Minibinder design against an Rrf2 family transcriptional regulator

The target is an Rrf2 family transcriptional regulator from an Acidimicrobiia bacterium.

Target sequence: MRLELTSRTDLALRALRSLHDAGTRVKRADLAAELDTTPDFLARVVAPLVRQKWVTSERGPSGGYATDVSVASVSVFDLVAAIEGVPDESRCVLRSGPCDANERCALHDAWTRARNALTAELQTTRIID

Starting binder sequence: YSLADLSDEEFKAVKSLMKSVHRAAKDGNLDITEEQIEFLRNLPIDEEMIEDMVIDFYYGDDDDEDYDEEIVDEVRELLREIIRSLQ

The two are predicted to dock like this:
Amino acid sequence: MRLELTSRTDLALRALRSLHDAGTRVKRADLAAELDTTPDFLARVVAPLVRQKWVTSERGPSGGYATDVSVASVSVFDLVAAIEGVPDESRCVLRSGPCDANERCALHDAWTRARNALTAELQTTRIID
Amino acid sequence: YSLADLSDEEFKAVKSLMKSVHRAAKDGNLDITEEQIEFLRNLPIDEEMIEDMVIDFYYGDDDDEDYDEEIVDEVRELLREIIRSLQ
């Protein structure tokens, strides 16, 4: 687990915040221009947000993207999980693969505490103020 | 692996494939080309990616065409069958 967001997670976050701040439905092309990206790349990043039901998407002249009311309860952890996947918590920090049940690595307890603290902070940090 | 990992060219190929699958679900006439089959073989498509392809096709902000979403479940299932048959 790295502390750094991927570019697609960063774009997803900026898209959600921009849509929320707009308070209305925004055309794909307009949102892409605002976020300094292409409409096609934006569409690919927004699709999982629609699957999570945080964004609604409509076709046609009055269409575009809008946030659902559920976005107010979305944490940073929820967003990272939706875009990048849930981290494998069974992995050993010093060994490839899961920690040996009969032999704890030298950093096991410290790493577990640090990972749990980071996860707790991300789970309580909302993407919308 | 997600839609965001696709190039612009690959994403356009996904849209073309979805048109073919939509027609097959509606009319029963599957017209997938050899090129489209090879495209699918080279992608690690999972269930989430299938759903994201469906979402973009039926609910994307695209002014070109108005696709009948009544058959979305049939399209999803047909797409699963096609991808499974290539595994």
């Amino acid at each position: 687990m790295r502390l750094e967001l991927t570019s697609r997670t960063d774009l997803a976050l900026r898209a959600l915040r921009s849509l929320h701040d707009a308070g209305t439905r925004v055309k794909r092309a307009d949102l892409a221009a605002e976020l300094d990206t292409t409409p096609d790349f934006l569409a690919r990043v927004v699709a999982p947000l629609v699957r999570q039901k945080w964004v609604t998407s409509e076709r046609g002249p009055s269409g575009g993207y809008a946030t659902d009311v559920s976005v107010a309860s979305v944490s940073v952890f929820d967003l990272v999980a939706a875009i990048e996947g849930v981290p494998d918590e069974s992995r050993c920090v010093l060994r490839s693969g899961p920690c040996d049940a009969n032999e704890r690595c030298a950093l096991h307890d410290a790493w577990t505490r640090a990972r749990n603290a980071l996860t707790a902070e991300l789970q309580t940090t909302r993407i919308i103020d | 692996y997600s839609l965001a990992d696709l190039s612009d060219e690959e994403f356009k190929a996904v849209k073309s494939l979805m048109k073919s699958v939509h027609r097959a679900a509606k009319d029963g006439n599957l017209d997938i080309t050899e090129e489209q089959i090879e495209f699918l073989r080279n992608l690690p498509i999972d269930e989430e990616m299938i759903e994201d392809m469906v979402i973009d096709f039926y609910y994307g902000d695209d002014d070109d065409e108005d696709y009948d979403e009544e058959i979305v479940d049939e399209v999803r299932e047909l797409l699963r069958e096609i991808i499974r048959s290539l595994q």

All structures and binding outcomes described here are computed predictions, and none has been measured.

1. E51Y changes a glutamate in the binder's third helix that rests against target R51. Summary for E51Y: a predicted setback relative to the reference, meaning the best design so far, which here is the starting binder. The variant yields no reliable model of the complex, so the tyrosine's contacts are unknown. A flexible, acidic side chain plausibly suits the neighbouring arginine better than a bulky, neutral ring. The substitution is dropped.

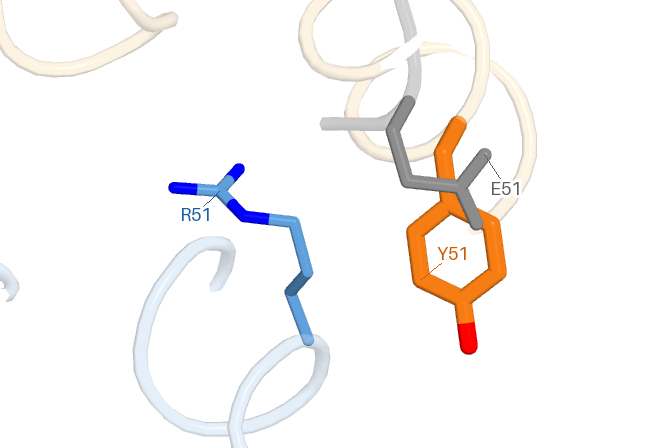
E51Y beside target R51, with the old side chain in gray, the new one in orange and target residues in blue. These views use one predicted model apiece and draw its polar contacts as dashes; only those that persist from model to model count as bonds in the text.

2. D52L+D63I replaces two binder aspartates with hydrophobic residues. D52, in the third helix, lies against target A47 and P48 and forms a salt bridge with target R51, while D63, in the following loop, pairs with target K27. D52L+D63I is predicted to be unfavorable for binding. Again the binder cannot be placed with confidence. Neither new side chain can form a salt bridge, which is a likely cause, although the cost cannot be divided between them. Both aspartates stay.

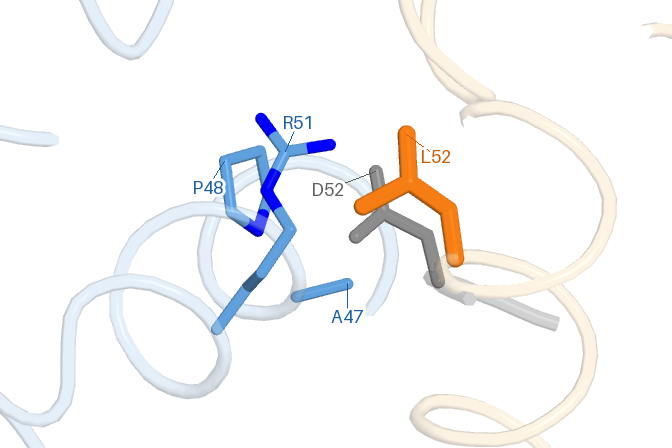
D52L with target A47, P48 and R51.

3. L3I+Y59F makes two conservative substitutions. Binder L3, in the N-terminal loop, leans on target R44, and binder Y59, at the end of the third helix, has a backbone hydrogen bond with target S57. By the model's reckoning, the L3I+Y59F variant is about as good a binder as the reference. I3 still meets R44, and F59 keeps the backbone bond while packing against target S57 and R59. The binder shifts, gaining hydrogen bonds to target I83 and R28 but losing others, along with the salt bridge from its D56 to R28. These exchanges appear to cancel, and the reference is unchanged.

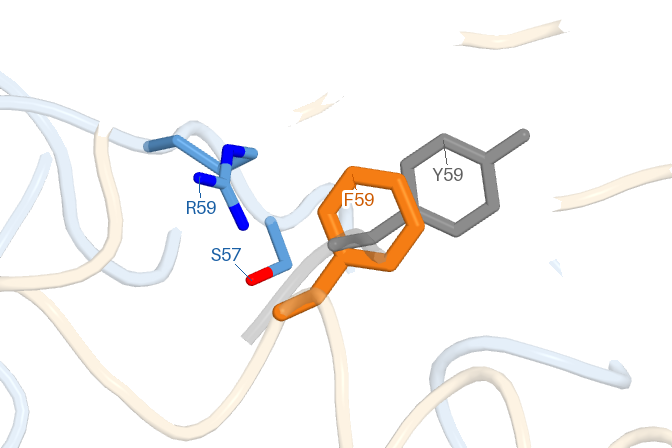
Y59F with target S57 and R59.

4. L30G+Y58W alters binder L30, a loop residue with no lasting target contact, and binder Y58, in the third helix, which only grazes target R59. With L30G+Y58W in place, the target is predicted to be engaged better than by the reference. G30 stays clear of the target, while W58 has a backbone hydrogen bond with R59 and binder Y67 now packs on that arginine too. Binder D56 and D61 lose their salt bridges to target R28 and K27, and D61 sits near the like-charged target D40. A closer fit around R59 may outweigh those costs, but neither substitution is tested alone. Both enter the reference.

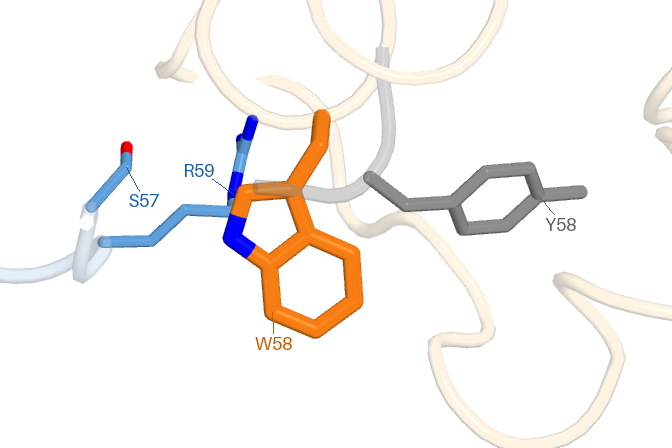
Y58W with target S57 and R59.

5. L3E+D52E puts glutamate in place of binder L3, which contacts target R44, and binder D52, which contacts target A47, P48 and R51. Under the L3E+D52E variant, interaction with the target is expected to be strongly disfavored. No trustworthy bound arrangement emerges. D52E preserves the charge but lengthens the side chain, perhaps too much for the space by A47 and P48, and L3E makes a hydrophobic contact residue charged. Either could be responsible, and neither is kept.

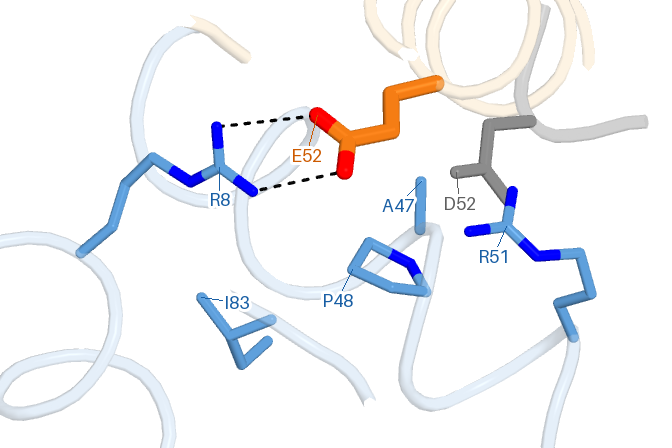
D52E with nearby target residues, including A47, P48 and R51.

6. E65I changes a glutamate in the binder loop after the third helix, where it makes only a glancing contact with target R59. Under E65I, predicted affinity for the target goes up. The isoleucine has no persistent contact of its own. Elsewhere, binder A4 settles against target F41, and binder D61 is no longer close to target D40. Removing a charge from this very acidic loop may let it adopt a less repulsive arrangement, though the contacts offer no direct explanation. E65I is carried forward.

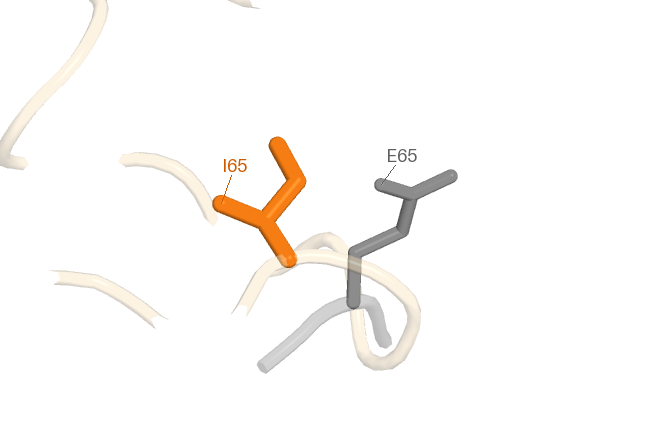
E65I, with no target residue near enough to be drawn.

7. N29S+Y59E changes binder N29, a loop residue with no regular target contact, and binder Y59, which now rests on target S57. Summary for N29S+Y59E: a predicted improvement. S29 remains off the interface. E59 forms a salt bridge with target R28, and both hydrogen-bonds to and packs against target S57 and Y65. Next door, binder W58 now lies along target S57, E58 and R59, while binder S2 loses a hydrogen bond to target R8. A carboxylate is well matched to a site lined by an arginine and hydroxyl groups, making Y59E the likelier contributor, although it is not separated from N29S. The pair joins the reference.

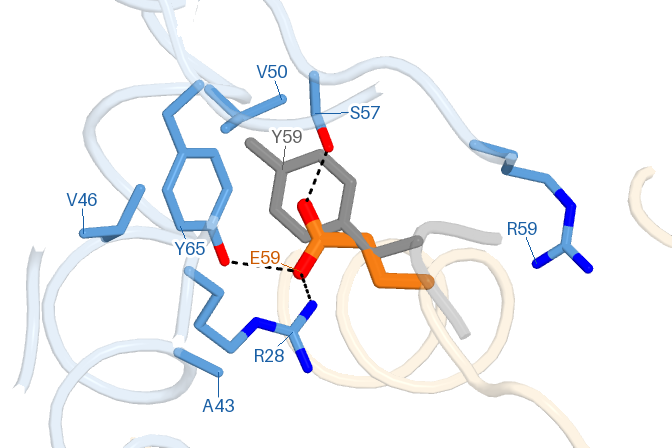
Y59E among target residues including R28, S57, R59 and Y65.

8. G60Y adds a large side chain just past the binder's third helix, where G60 makes a backbone hydrogen bond with target R59. G60Y is computed to be unfavorable for binding. The tyrosine reaches target R28 and hydrogen-bonds to target D40, but the bond to R59 disappears. Binder W58 also leaves target S57, and binder L6 and F11 lose contacts with target R44 and D40, respectively. Glycine probably permits a backbone shape that fits against the target strand and that tyrosine cannot readily adopt. G60 is retained.

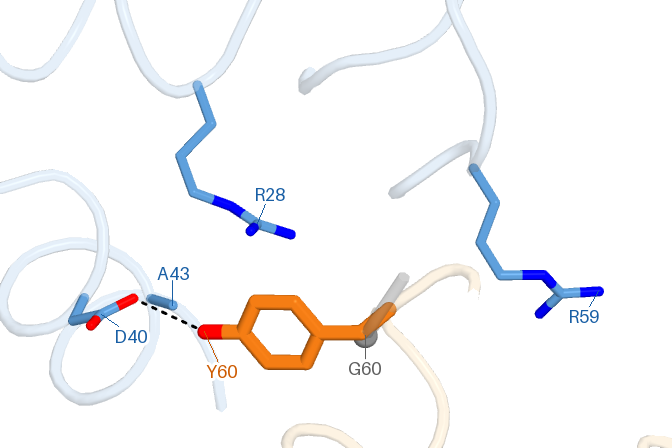
G60Y with target R28, D40, A43 and R59.

9. L3V shortens the binder leucine that leans on target R44. By the model's reckoning, the L3V variant is a weaker binder than the reference. Valine still touches R44, and binder A4 gains a contact with target V45, so the contacts do not account for the decline. The smaller side chain may cover less of the arginine's aliphatic stem, which would fit the apparent tolerance of the leucine-sized isoleucine in variant 3. L3 stays.

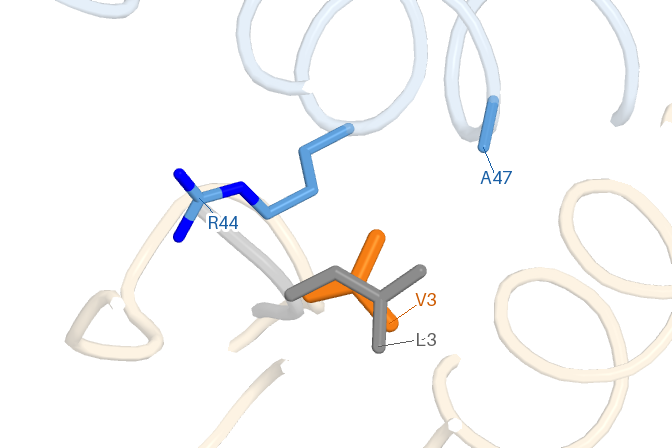
L3V with target R44 and A47.

10. D56L replaces an aspartate in the binder's third helix that began in a salt bridge with target R28 but now only brushes target A43. With D56L in place, the target is modelled as better engaged than by the reference. The leucine packs against A43, R44 and A47 on a target helix, while binder E59 loses its packing on target Y65 but keeps the hydrogen bond. The alanines and the arginine stem offer a largely nonpolar patch, which probably suits leucine better than a carboxylate lacking a partner. D56L becomes part of the reference.

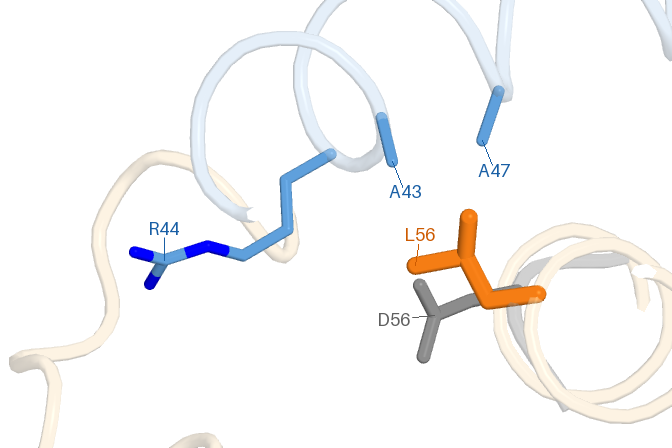
D56L with target A43, R44 and A47.

11. E59V+D61A removes two binder charges. E59 pairs with target R28 and hydrogen-bonds to target S57 and Y65, whereas D61, in the loop, no longer has a stable contact. Under the E59V+D61A variant, interaction with the target is predicted to be strongly disfavored. V59 keeps only the packing on S57, and A61 scarcely reaches R28. Binder W58 loses target S57 and E58, and binder L56 loses target A47. A new backbone bond from binder G60 to R28 does not make up the difference. The missing polar contacts at position 59 are the most plausible cause, though D61A may contribute. The variant is discarded.

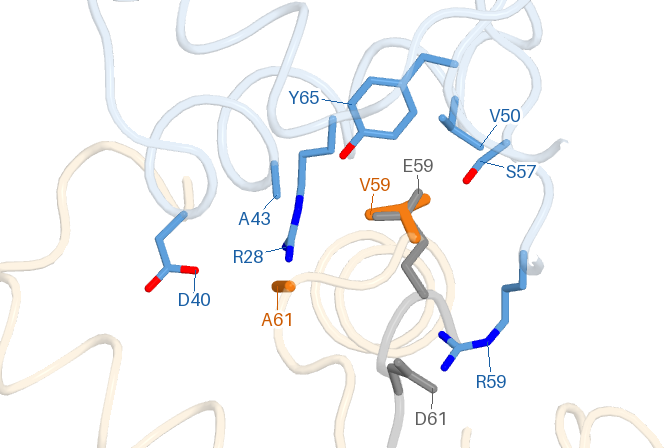
E59V+D61A among target residues including R28, S57, R59 and Y65.

12. E59V+G60Y changes adjacent binder residues: E59, with its links to target R28, S57 and Y65, and G60, whose backbone bonds to target R59. Under E59V+G60Y, computed affinity for the target goes down sharply. Valine again only rests on S57, and tyrosine trades the R59 bond for one to target D40. Binder W58 comes away from target S57 and E58. The decline is larger than for G60Y alone on an earlier reference, suggesting that losing the glutamate adds a cost of its own. Neither substitution is adopted.

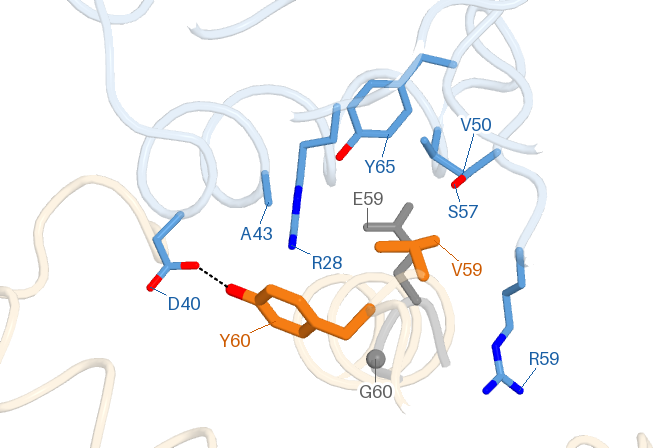
E59V+G60Y among target residues including R28, D40, S57 and R59.

13. G60Y is tried alone again, now on the reference containing L56, where binder G60 still bonds through its backbone to target R59. Summary for G60Y: a predicted setback. This time the tyrosine merely skims R59. Binder E59 regains packing on target Y65, but binder W58 loses target S57 and E58. Wherever the ring points, each Y60 variant gives up the R59 backbone bond and some W58 packing, which supports the inference that glycine helps seat this segment. The reference keeps G60.

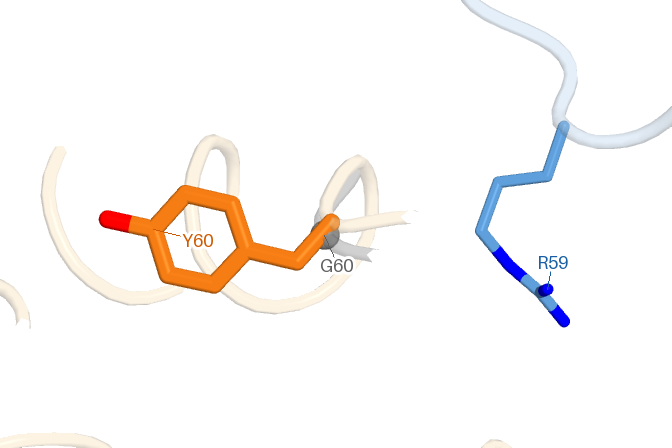
G60Y beside target R59.

14. S2V+E59L changes binder S2, in the N-terminal loop and in faint contact with target R8, and binder E59, the partner of target R28, S57 and Y65. S2V+E59L is predicted to be very unfavorable for binding. V2 packs on R8, and L59 packs on S57 and has a backbone bond with R28, but the salt bridge and the hydrogen bonds to S57 and Y65 are gone. Binder W58 also loses target E58. E59 is never replaced alone, yet large declines with valine and leucine, whatever the accompanying substitution, point to a need for its carboxylate. The reference stands.

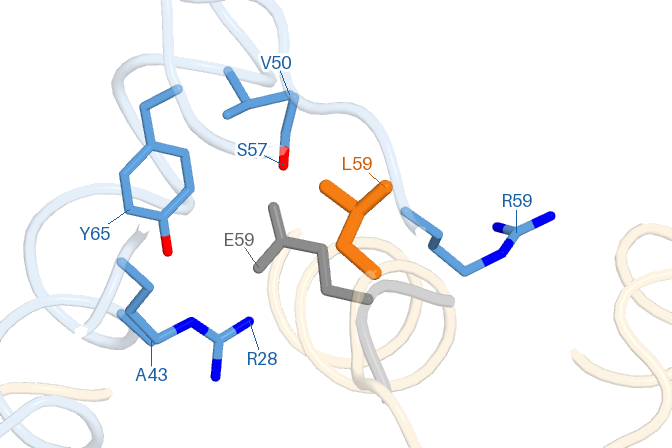
E59L among target residues including R28, S57, R59 and Y65.

15. D52G removes the binder side chain that sits against target A47 and P48 and pairs with target R51. By the model's reckoning, the D52G variant is a much weaker binder than the reference. The prediction does not settle on a credible complex. Glycine can supply neither the packing nor the charge, and may also loosen the third helix. This single substitution shows that the predictions depend on D52, and suggests that its replacement contributed in variants 2 and 5. D52 stays.

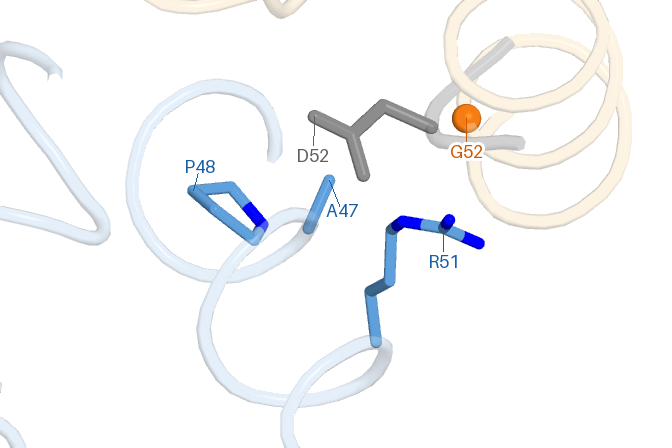
D52G with target A47, P48 and R51.

16. K15R+E48G changes binder K15, in the first helix, which forms a salt bridge with target D40, and binder E48, in the third, which meets target R51 through packing, a salt bridge and a backbone hydrogen bond. With K15R+E48G in place, the target is predicted to be engaged about as well as by the reference. R15 preserves the bridge to D40, and G48 retains only the backbone bond. The E48 side chain may be dispensable because binder D52 also pairs with R51, although a gain from K15R could mask a loss. The pair is not carried forward.

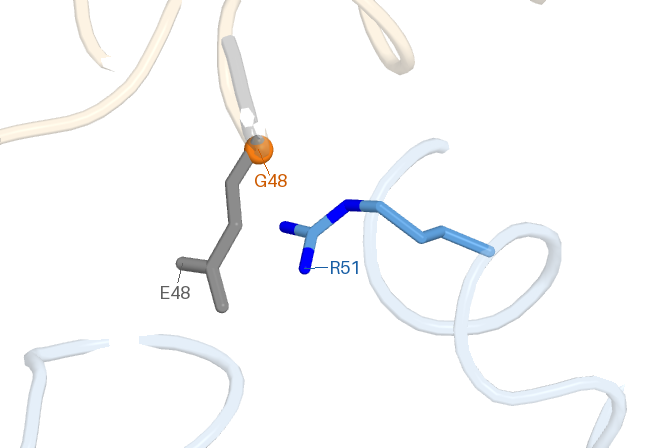
E48G beside target R51.

17. E35A changes a glutamate in the binder's second helix that has no sustained contact with the target. Under the E35A variant, interaction with the target is expected to be essentially unaffected. Alanine makes no contact either, and since it is readily accommodated in helices, it probably leaves the fold intact. The reference is unchanged.

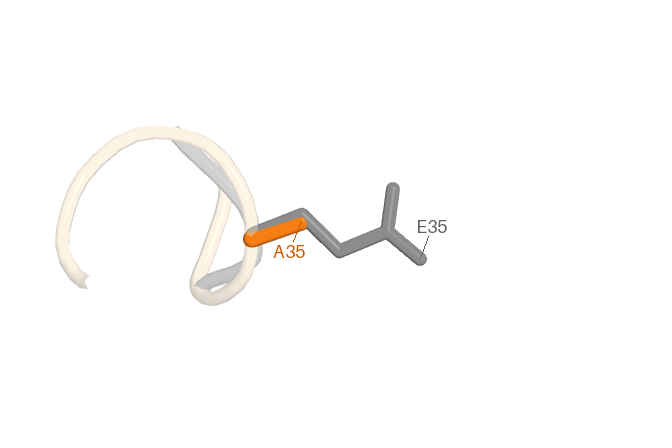
E35A, with no target residue within drawing range.

The best design overall comes from variant 10 and carries N29S+L30G+D56L+Y58W+Y59E+E65I. It is predicted to bind far better than the starting design, with a confidently modelled interface.

Final binder sequence: YSLADLSDEEFKAVKSLMKSVHRAAKDGSGDITEEQIEFLRNLPIDEEMIEDMVILFWEGDDDDIDYDEEIVDEVRELLREIIRSLQ

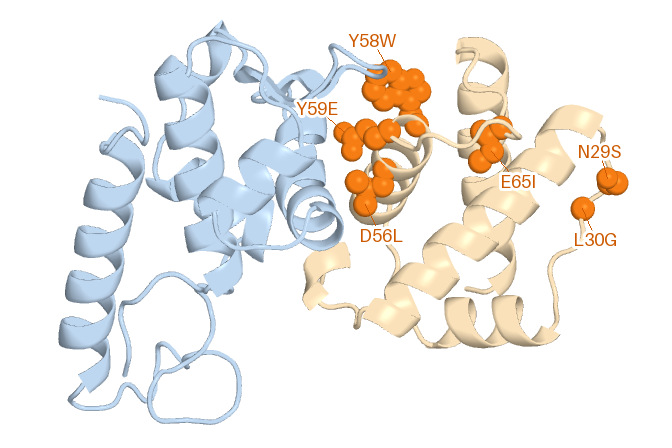
The whole final complex, with the target in pale blue, the binder in pale orange and the side chains that differ from the start as orange spheres.

The predictions favor a binder whose third helix matches the target's arginines with acids and its nonpolar patches with hydrophobic residues. Binder position 52 favors aspartate, packed by target A47 and P48 and paired with R51, and position 51 favors glutamate over tyrosine beside the same arginine. Binder I55 covers target V50 and R51, and leucine at 56 suits target A43, R44 and A47. At the end of the helix, the favored arrangement is tryptophan at 58 along target S57 to R59, glutamate at 59 reaching target R28, S57 and Y65, and glycine at 60 bonding to target R59.

The binder's N-terminal region supplies the rest. L3 and F11 pack on target R44, D8 and D5 pair with target R44 and R8, and a basic residue at 15 meets target D40. Binder positions 35 and probably 48 are tolerant, and isoleucine is favored over glutamate at 65. The predictions argue against replacing D52, putting an aliphatic residue in place of E59, adding a bulky side chain at 60, or shortening L3 to valine.